# Nanobody substitutions at the surface of a bacterial DUF2853 family protein

The surface that the nanobody covers on its target, a bacterial DUF2853 family protein, combines helices with neighboring loops and mixes hydrophobic, polar and charged side chains.

Target sequence: MSKFDEKLATYEAALKKIDSKADMDLLRKVTKGLGPSIYNNDSNKVACSQKSEMERLVKNFCVKKLGVDQAAGEKAAAEVCAQYTERSKHRPVFYYLVVKNLGKESVYA

Starting nanobody: EVQLVESGGGLVQPGGSLTLSCAASGFSIIDFLMAWYRQAPGKKRELVAGITILGWTAYMDSVKGRFTISRDNAKNSVYLQMNSLRAEDTAVYYCAALRDDDRRLYNYWGQGTLVTVSS

Backbone model:
């Protein structure tokens, strides 16, 4: 089993706790799009209590990659932070939830 | 000791208004995402509204334009203004405080306040 598949299995288990009907193909695509950052324990997590991280997530992911305006990205980030309440939040799972919240699955088609 | 205490619930007619309050003690809400959740009988607890430490607000679709979340860090309190209430808003409403930095994660919940919307 590859290192990617091991990481993906971790993210699938975490996502199932949040959404039992989650789209695992989409989660795989989101995880792959994050590239090698998933293998670094600092860069593979998200903290809602870190202002600069939330600001960068909205700017670089929501606005630039997903193509929504700033206000929509802020709203999505707020909703996912309230939804994903685990202490350690995996970045691929967090990003998946943002994509679903914004209805931007087509970015990963 | 850490406490979140909700108040302001009660019986109200359809179309009416209520303001829910949540007072925090034993910690400061300034570094917390604050949220209101609700649970109707036989249903899962669901997010109603949230407000981040950056002041970014989020609402479930069915309450947009009717409910407003706000925080007052100086009073260590969060509020939910509920207008144009409907029968489907009937639920126990819970205040929650969430913080998730890598060193510590805190999840605190209140005991809830009942809102009943009935003619």
């Amino acid at each position: 089993m590859s290192k990617f598949d091991e990481k993906l299995a971790t993210y699938e288990a975490a996502l199932k706790k949040i959404d039992s009907k989650a789209d695992m193909d989409l989660l795989r695509k989101v995880t792959k799009g994050l590239g090698p950052s998933i293998y670094n324990n600092d860069s593979n997590k998200v903290a809602c209590s870190q202002k600069s991280e939330m600001e960068r997530l909205v700017k670089n992911f929501c606005v630039k990659k997903l193509g929504v305006d700033q206000a929509a990205g802020e709203k999505a980030a707020a909703e996912v932070c309230a939804q994903y309440t685990e202490r350690s939040k995996h970045r691929p799972v967090f990003y998946y939830l943002v994509v679903k919240n914004l209805g931007k699955e087509s970015v990963y088609a | 000791e850490v406490q979140l205490v909700e108040s302001g619930g009660g019986l109200v007619q359809p179309g009416g208004s209520l303001t829910l309050s949540c007072a925090a003690s034993g910690f400061s809400i300034i570094d917390f995402l604050m949220a209101w959740y609700r649970q109707a009988p036989g249903k899962k607890r669901e997010l109603v509204a949230g407000i981040t430490i950056l002041g970014w607000t989020a609402y479930m679709d069915s309450v947009k334009g009717r409910f407003t979340i706000s925080r007052d860090n100086a009073k260590n309190s969060v509020y939910l203004q509920m207008n144009s209430l409907r029968a489907e808003d009937t639920a126990v409403y819970y205040c929650a405080a969430l913080r998730d930095d890598d060193r510590r994660l805190y999840n605190y919940w209140g005991q809830g306040t009942l809102v009943t919307v009935s003619s």

All structures and binding outcomes described here are computed rather than measured. Residues are numbered sequentially along each chain, not by an antibody scheme. Each round makes substitutions in the working design, the best nanobody so far, and is judged against it.

## Round 1: D100I

In the binder's CDR3, D100 rests against target A47 and C48, hydrogen-bonds to S49 and the backbone of C48 and S49, and forms a salt bridge with K89. Isoleucine here is predicted to diminish binding. No reliable complex emerges, probably because a hydrocarbon side chain cannot replace those polar bonds.

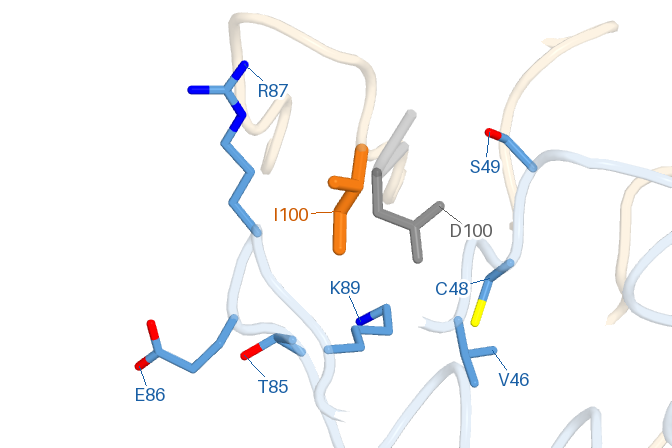
D100I near target C48, S49 and K89, with the old side chain gray, the new one orange and target residues blue. Throughout, dashed lines are the polar contacts of just the one model drawn; the discussion ignores those that don't recur across predictions.

## Round 2: I30S, R99Y and D100S

Binder I30 has no consistent target contact, R99 grazes target S49, and D100 holds its polar network. Replacing all three gives a poorer predicted binder, whose placement is uncertain. Loss of the carboxylate is a plausible cause, although this round cannot separate the substitutions.

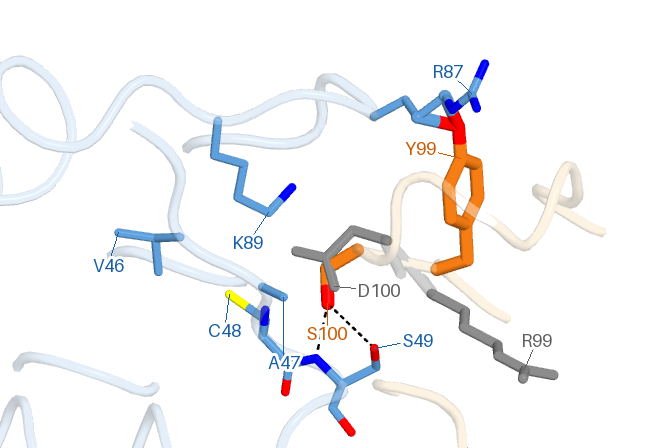
D100S and R99Y beside target C48, S49, R87 and K89.

## Round 3: D101S

Binder D101 hydrogen-bonds to target S49 through its own backbone. With serine, the prediction is about level, and the working design keeps aspartate. S101 only brushes target S49 and R87, and the similar outcome suggests that this side chain contributes little in the present setting.

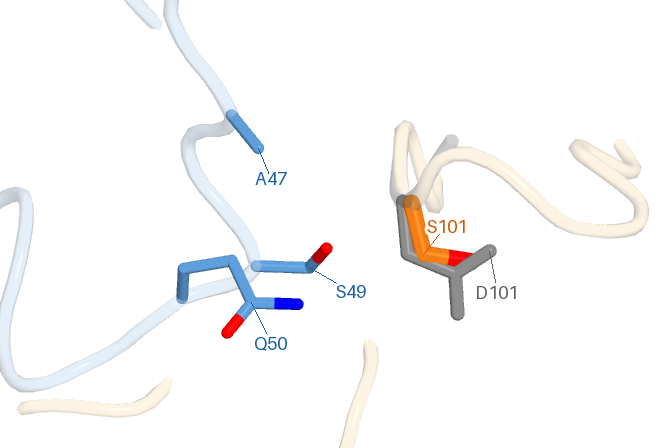
D101S with target A47, S49 and Q50.

## Round 4: D100S

Serine now replaces binder D100 alone, changing the partner of target C48, S49 and K89. The variant underperforms in silico and has no dependable pose. A short, neutral hydroxyl presumably cannot reproduce the carboxylate's bonds, which could also account for round 2.

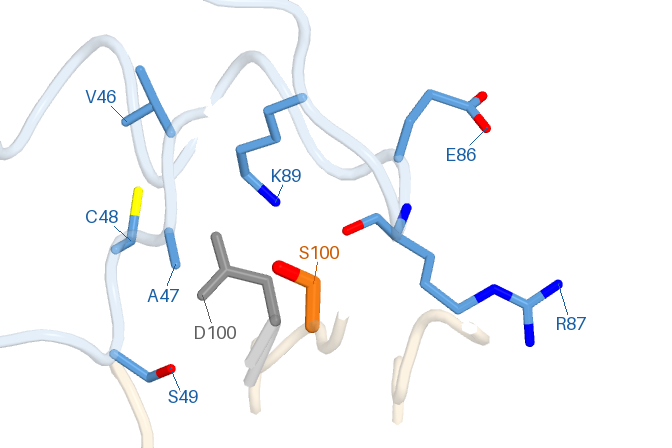
D100S overlaid on the earlier design's pose, near target C48, S49 and K89.

## Round 5: T52Y, I53S and L98T

In CDR2, binder T52 lies against target A78 and I53 against S49 and K51, while L98 in CDR3 skims target T85. The combination comes out behind in the prediction, leaving the interface unresolved. Crowding by tyrosine or lost isoleucine packing may contribute, but neither is isolated.

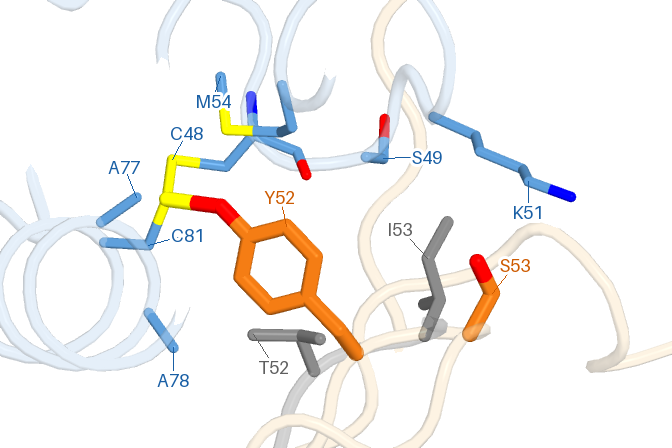
T52Y and I53S among target S49, K51 and A78.

## Round 6: W56H

The binder's CDR2 tryptophan, W56, covers the helical target residues M54, V58, E74 and A77. Substituting histidine is expected to hurt binding. Its contacts cannot be assigned, but the smaller, more polar ring likely covers this largely hydrophobic patch less well.

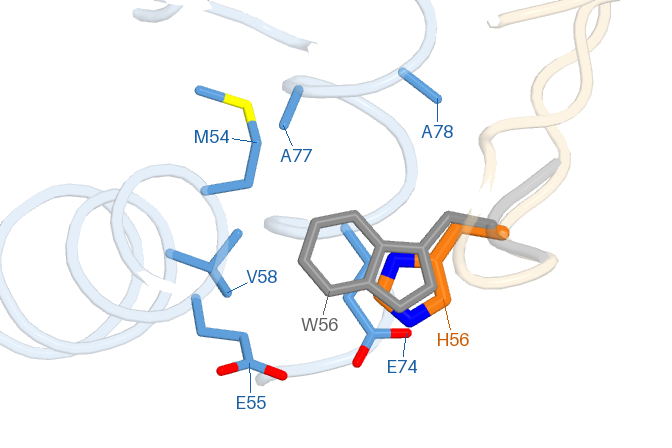
W56H superimposed on the earlier design's pose, with target M54, V58, E74 and A77.

## Round 7: D100M

Methionine takes the place of binder D100, which bonds to target C48, S49 and K89. The result is a poorer predicted binder with no settled orientation. Flexibility and hydrophobic surface apparently do not compensate for the missing carboxylate.

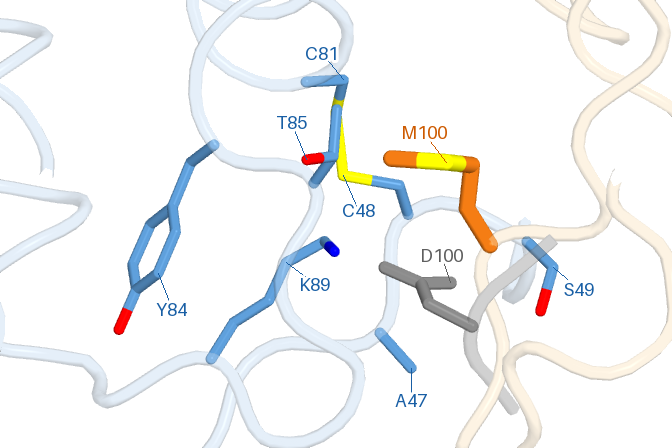
D100M near target C48, S49, C81 and K89.

## Round 8: L33V, A58Y and D100Y

Binder L33 in CDR1 contacts target C81, A58 in CDR2 meets target A78 and E79, and D100 engages the loop around target S49. Together, the substitutions are predicted to diminish binding, and no trustworthy geometry results. Removing D100 may suffice to explain this, so the other two cannot be judged individually.

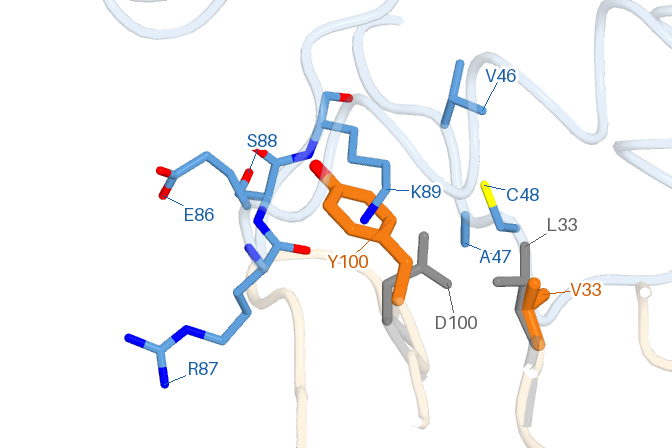
D100Y and L33V laid onto the earlier design's pose, with target C48, R87 and K89.

## Round 9: D100T

Threonine replaces binder D100 opposite target C48, S49 and K89. In the prediction it comes out behind, without a well-defined complex. As with serine, a hydroxyl seems an inadequate stand-in for a charged hydrogen-bond acceptor.

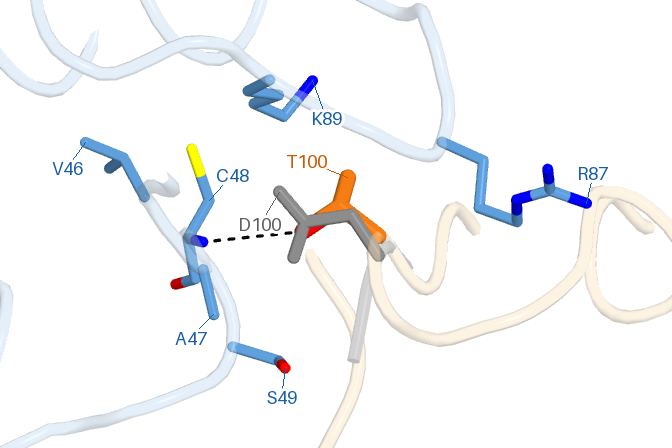
D100T beside target A47, C48, S49 and K89.

## Round 10: T52V, L98K and D100G

Binder T52 touches target A78, L98 lightly meets target T85, and D100 supplies its loop hydrogen bonds. This variant underperforms in silico, so the starting sequence remains the working design. Its binding mode is unclear. Glycine's lack of a side chain is a likely factor, though the accompanying substitutions may matter too.

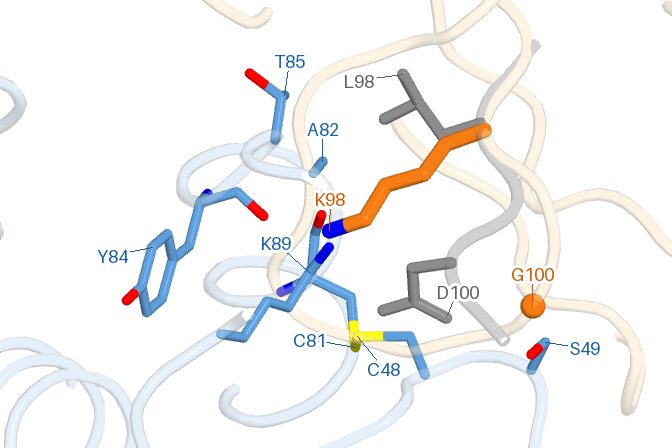
D100G and L98K overlaid on the earlier design's pose, near target S49, A82, T85 and K89.

## Round 11: T57Q

Binder T57, in CDR2, makes only glancing contact with target K75 and A78. Glutamine is predicted to boost binding and enters the working design. Q57 touches the same residues just as lightly, so the contacts do not explain the gain.

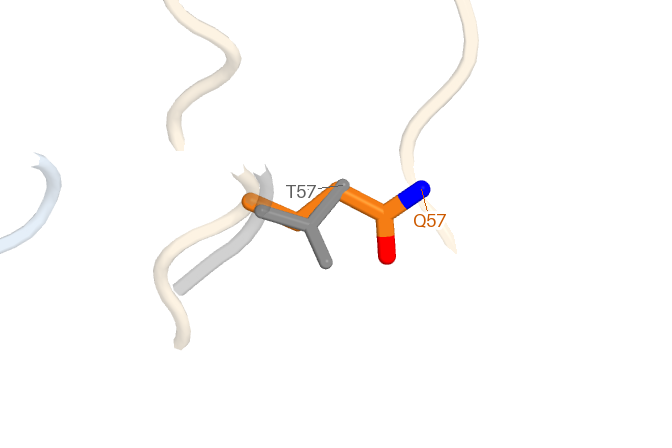
T57Q, with no target residue close enough to be drawn.

## Round 12: D102G

In CDR3, binder D102 just reaches target R87. The glycine variant comes out far behind in the prediction and cannot be placed reliably. So slight a contact hardly explains the drop; added loop flexibility or lost negative charge near the arginine might.

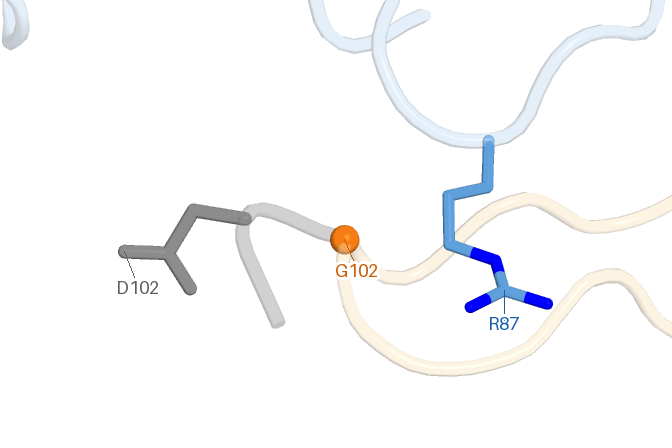
D102G beside target R87.

## Round 13: L33V, Q57T and L105A

Binder L33 sits against target C81, and L105 in CDR3 against target R87. Q57, which reverts to threonine, grazes target K75 and A78. The combination is a far better predicted binder and becomes the working design.

V33 contacts target C81 and A82, the A105 backbone hydrogen-bonds to R87, and T57 stays peripheral. Elsewhere, binder L98 settles against target A82 and T85, and the D31 backbone bonds to target S49. Binder K64 loses both a like-charge approach to target K75 and a salt bridge with E79. Smaller side chains may let the nanobody seat more closely, but no single substitution can take the credit.

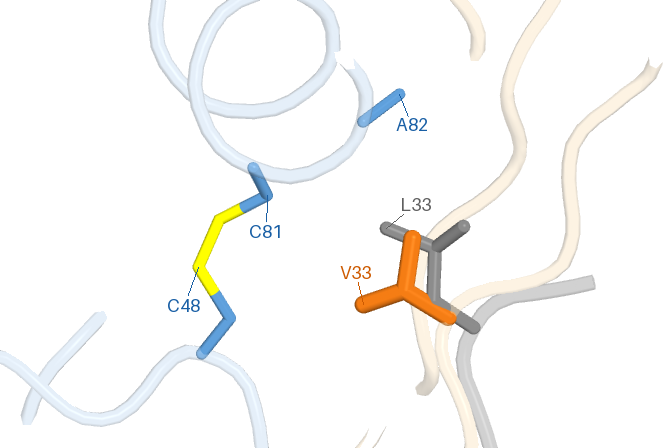
L33V with target C48, C81 and A82.

## Round 14: R99G

Binder R99, in CDR3, has only marginal contact with target S49 and R87. With glycine, the variant greatly outperforms the working design in silico and replaces it.

G99 merely brushes target R87 and K89, but binder D101 now lies against R87, adding a salt bridge and a backbone-to-backbone hydrogen bond. The backbones of binder D31 and D100 give up their bonds to target S49, and D100 loses its packing against C48. Glycine may let the loop rearrange, while also removing a positive charge near a basic surface.

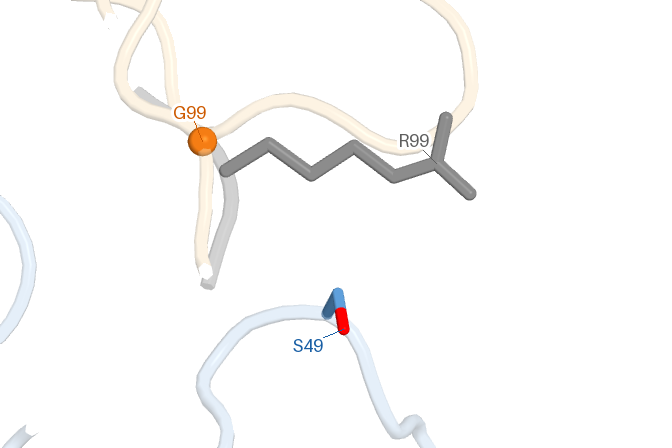
R99G next to target S49.

## Round 15: D100K

Binder D100 now leans on target R87 while still hydrogen-bonding to S49 and the backbone of C48 and S49. Lysine is expected to hurt binding severely. No credible pose is obtained, consistent with losing the hydrogen-bond acceptors and bringing positive charge close to target R87 and K89.

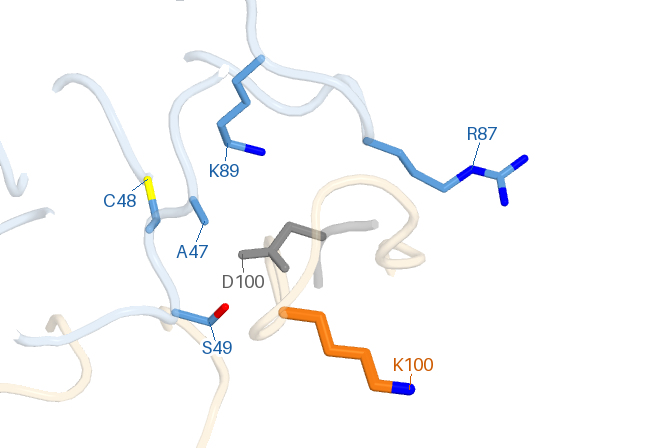
D100K among target C48, S49, R87 and K89.

## Round 16: G50F

Binder G50, in CDR2, lies just within reach of target A82. Phenylalanine makes a much poorer predicted binder, with undetermined contacts. There is probably no room for a ring against this helix.

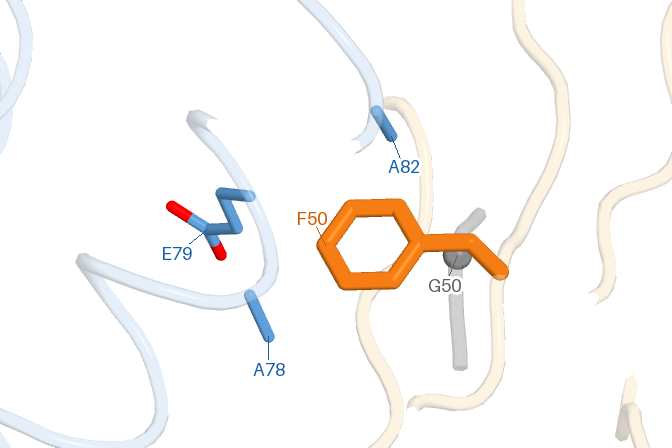
G50F facing target A78, E79 and A82.

## Round 17: W56F

Binder W56 now spans target M54, E55, V58, E74 and A77. Phenylalanine is predicted to diminish binding sharply, and the complex becomes uncertain. Taken with histidine, this suggests that aromaticity alone is insufficient and that the patch suits the larger indole.

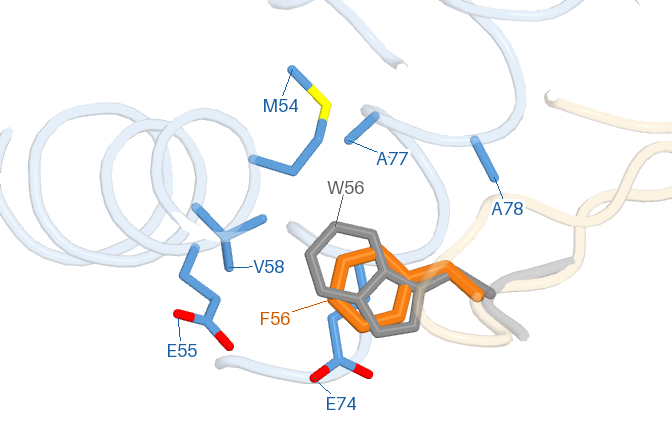
W56F against target M54, E55, V58, E74 and A77.

## The design with L33V, R99G and L105A

The best design overall is that of round 14, which carries L33V, R99G and L105A. It comes out far ahead of the start in the prediction, with a confidently modelled interface.

Final nanobody: EVQLVESGGGLVQPGGSLTLSCAASGFSIIDFVMAWYRQAPGKKRELVAGITILGWTAYMDSVKGRFTISRDNAKNSVYLQMNSLRAEDTAVYYCAALGDDDRRAYNYWGQGTLVTVSS

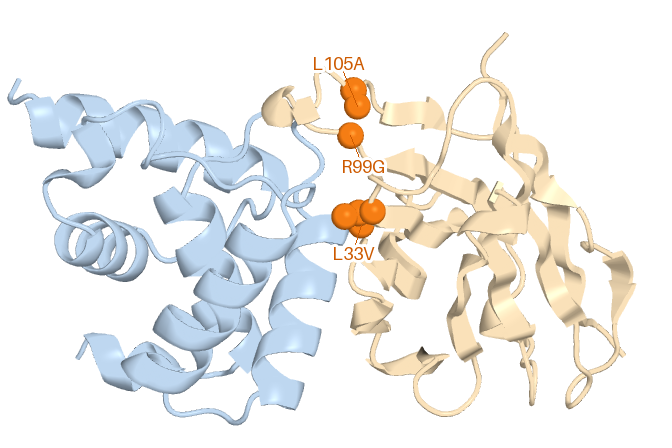
The whole final complex, with the target pale blue, the binder pale orange and side chains that differ from the start as orange spheres.

The predictions favor a binder with two anchors: tryptophan at 56, spread over the target's helical patch around M54 and V58, and aspartate at 100, accepting hydrogen bonds from target C48 and S49. Around them, binder V33, L47, T52, A58 and L98 give mostly nonpolar cover to the helix bearing target A78 and A82, while I53 and L54 meet target K51.

Near target R87, the predictions favor an acidic CDR3 with small residues at 99 and 105, although alanine at 105, like valine at 33, is supported only in combination. In the final model, binder D101 pairs with R87 and D102 hydrogen-bonds to target Q50, so the earlier tolerance of serine at 101 may no longer hold. The changes to avoid are neutral or positive replacements at 100, smaller rings at 56, a bulky side chain at 50 and glycine at 102.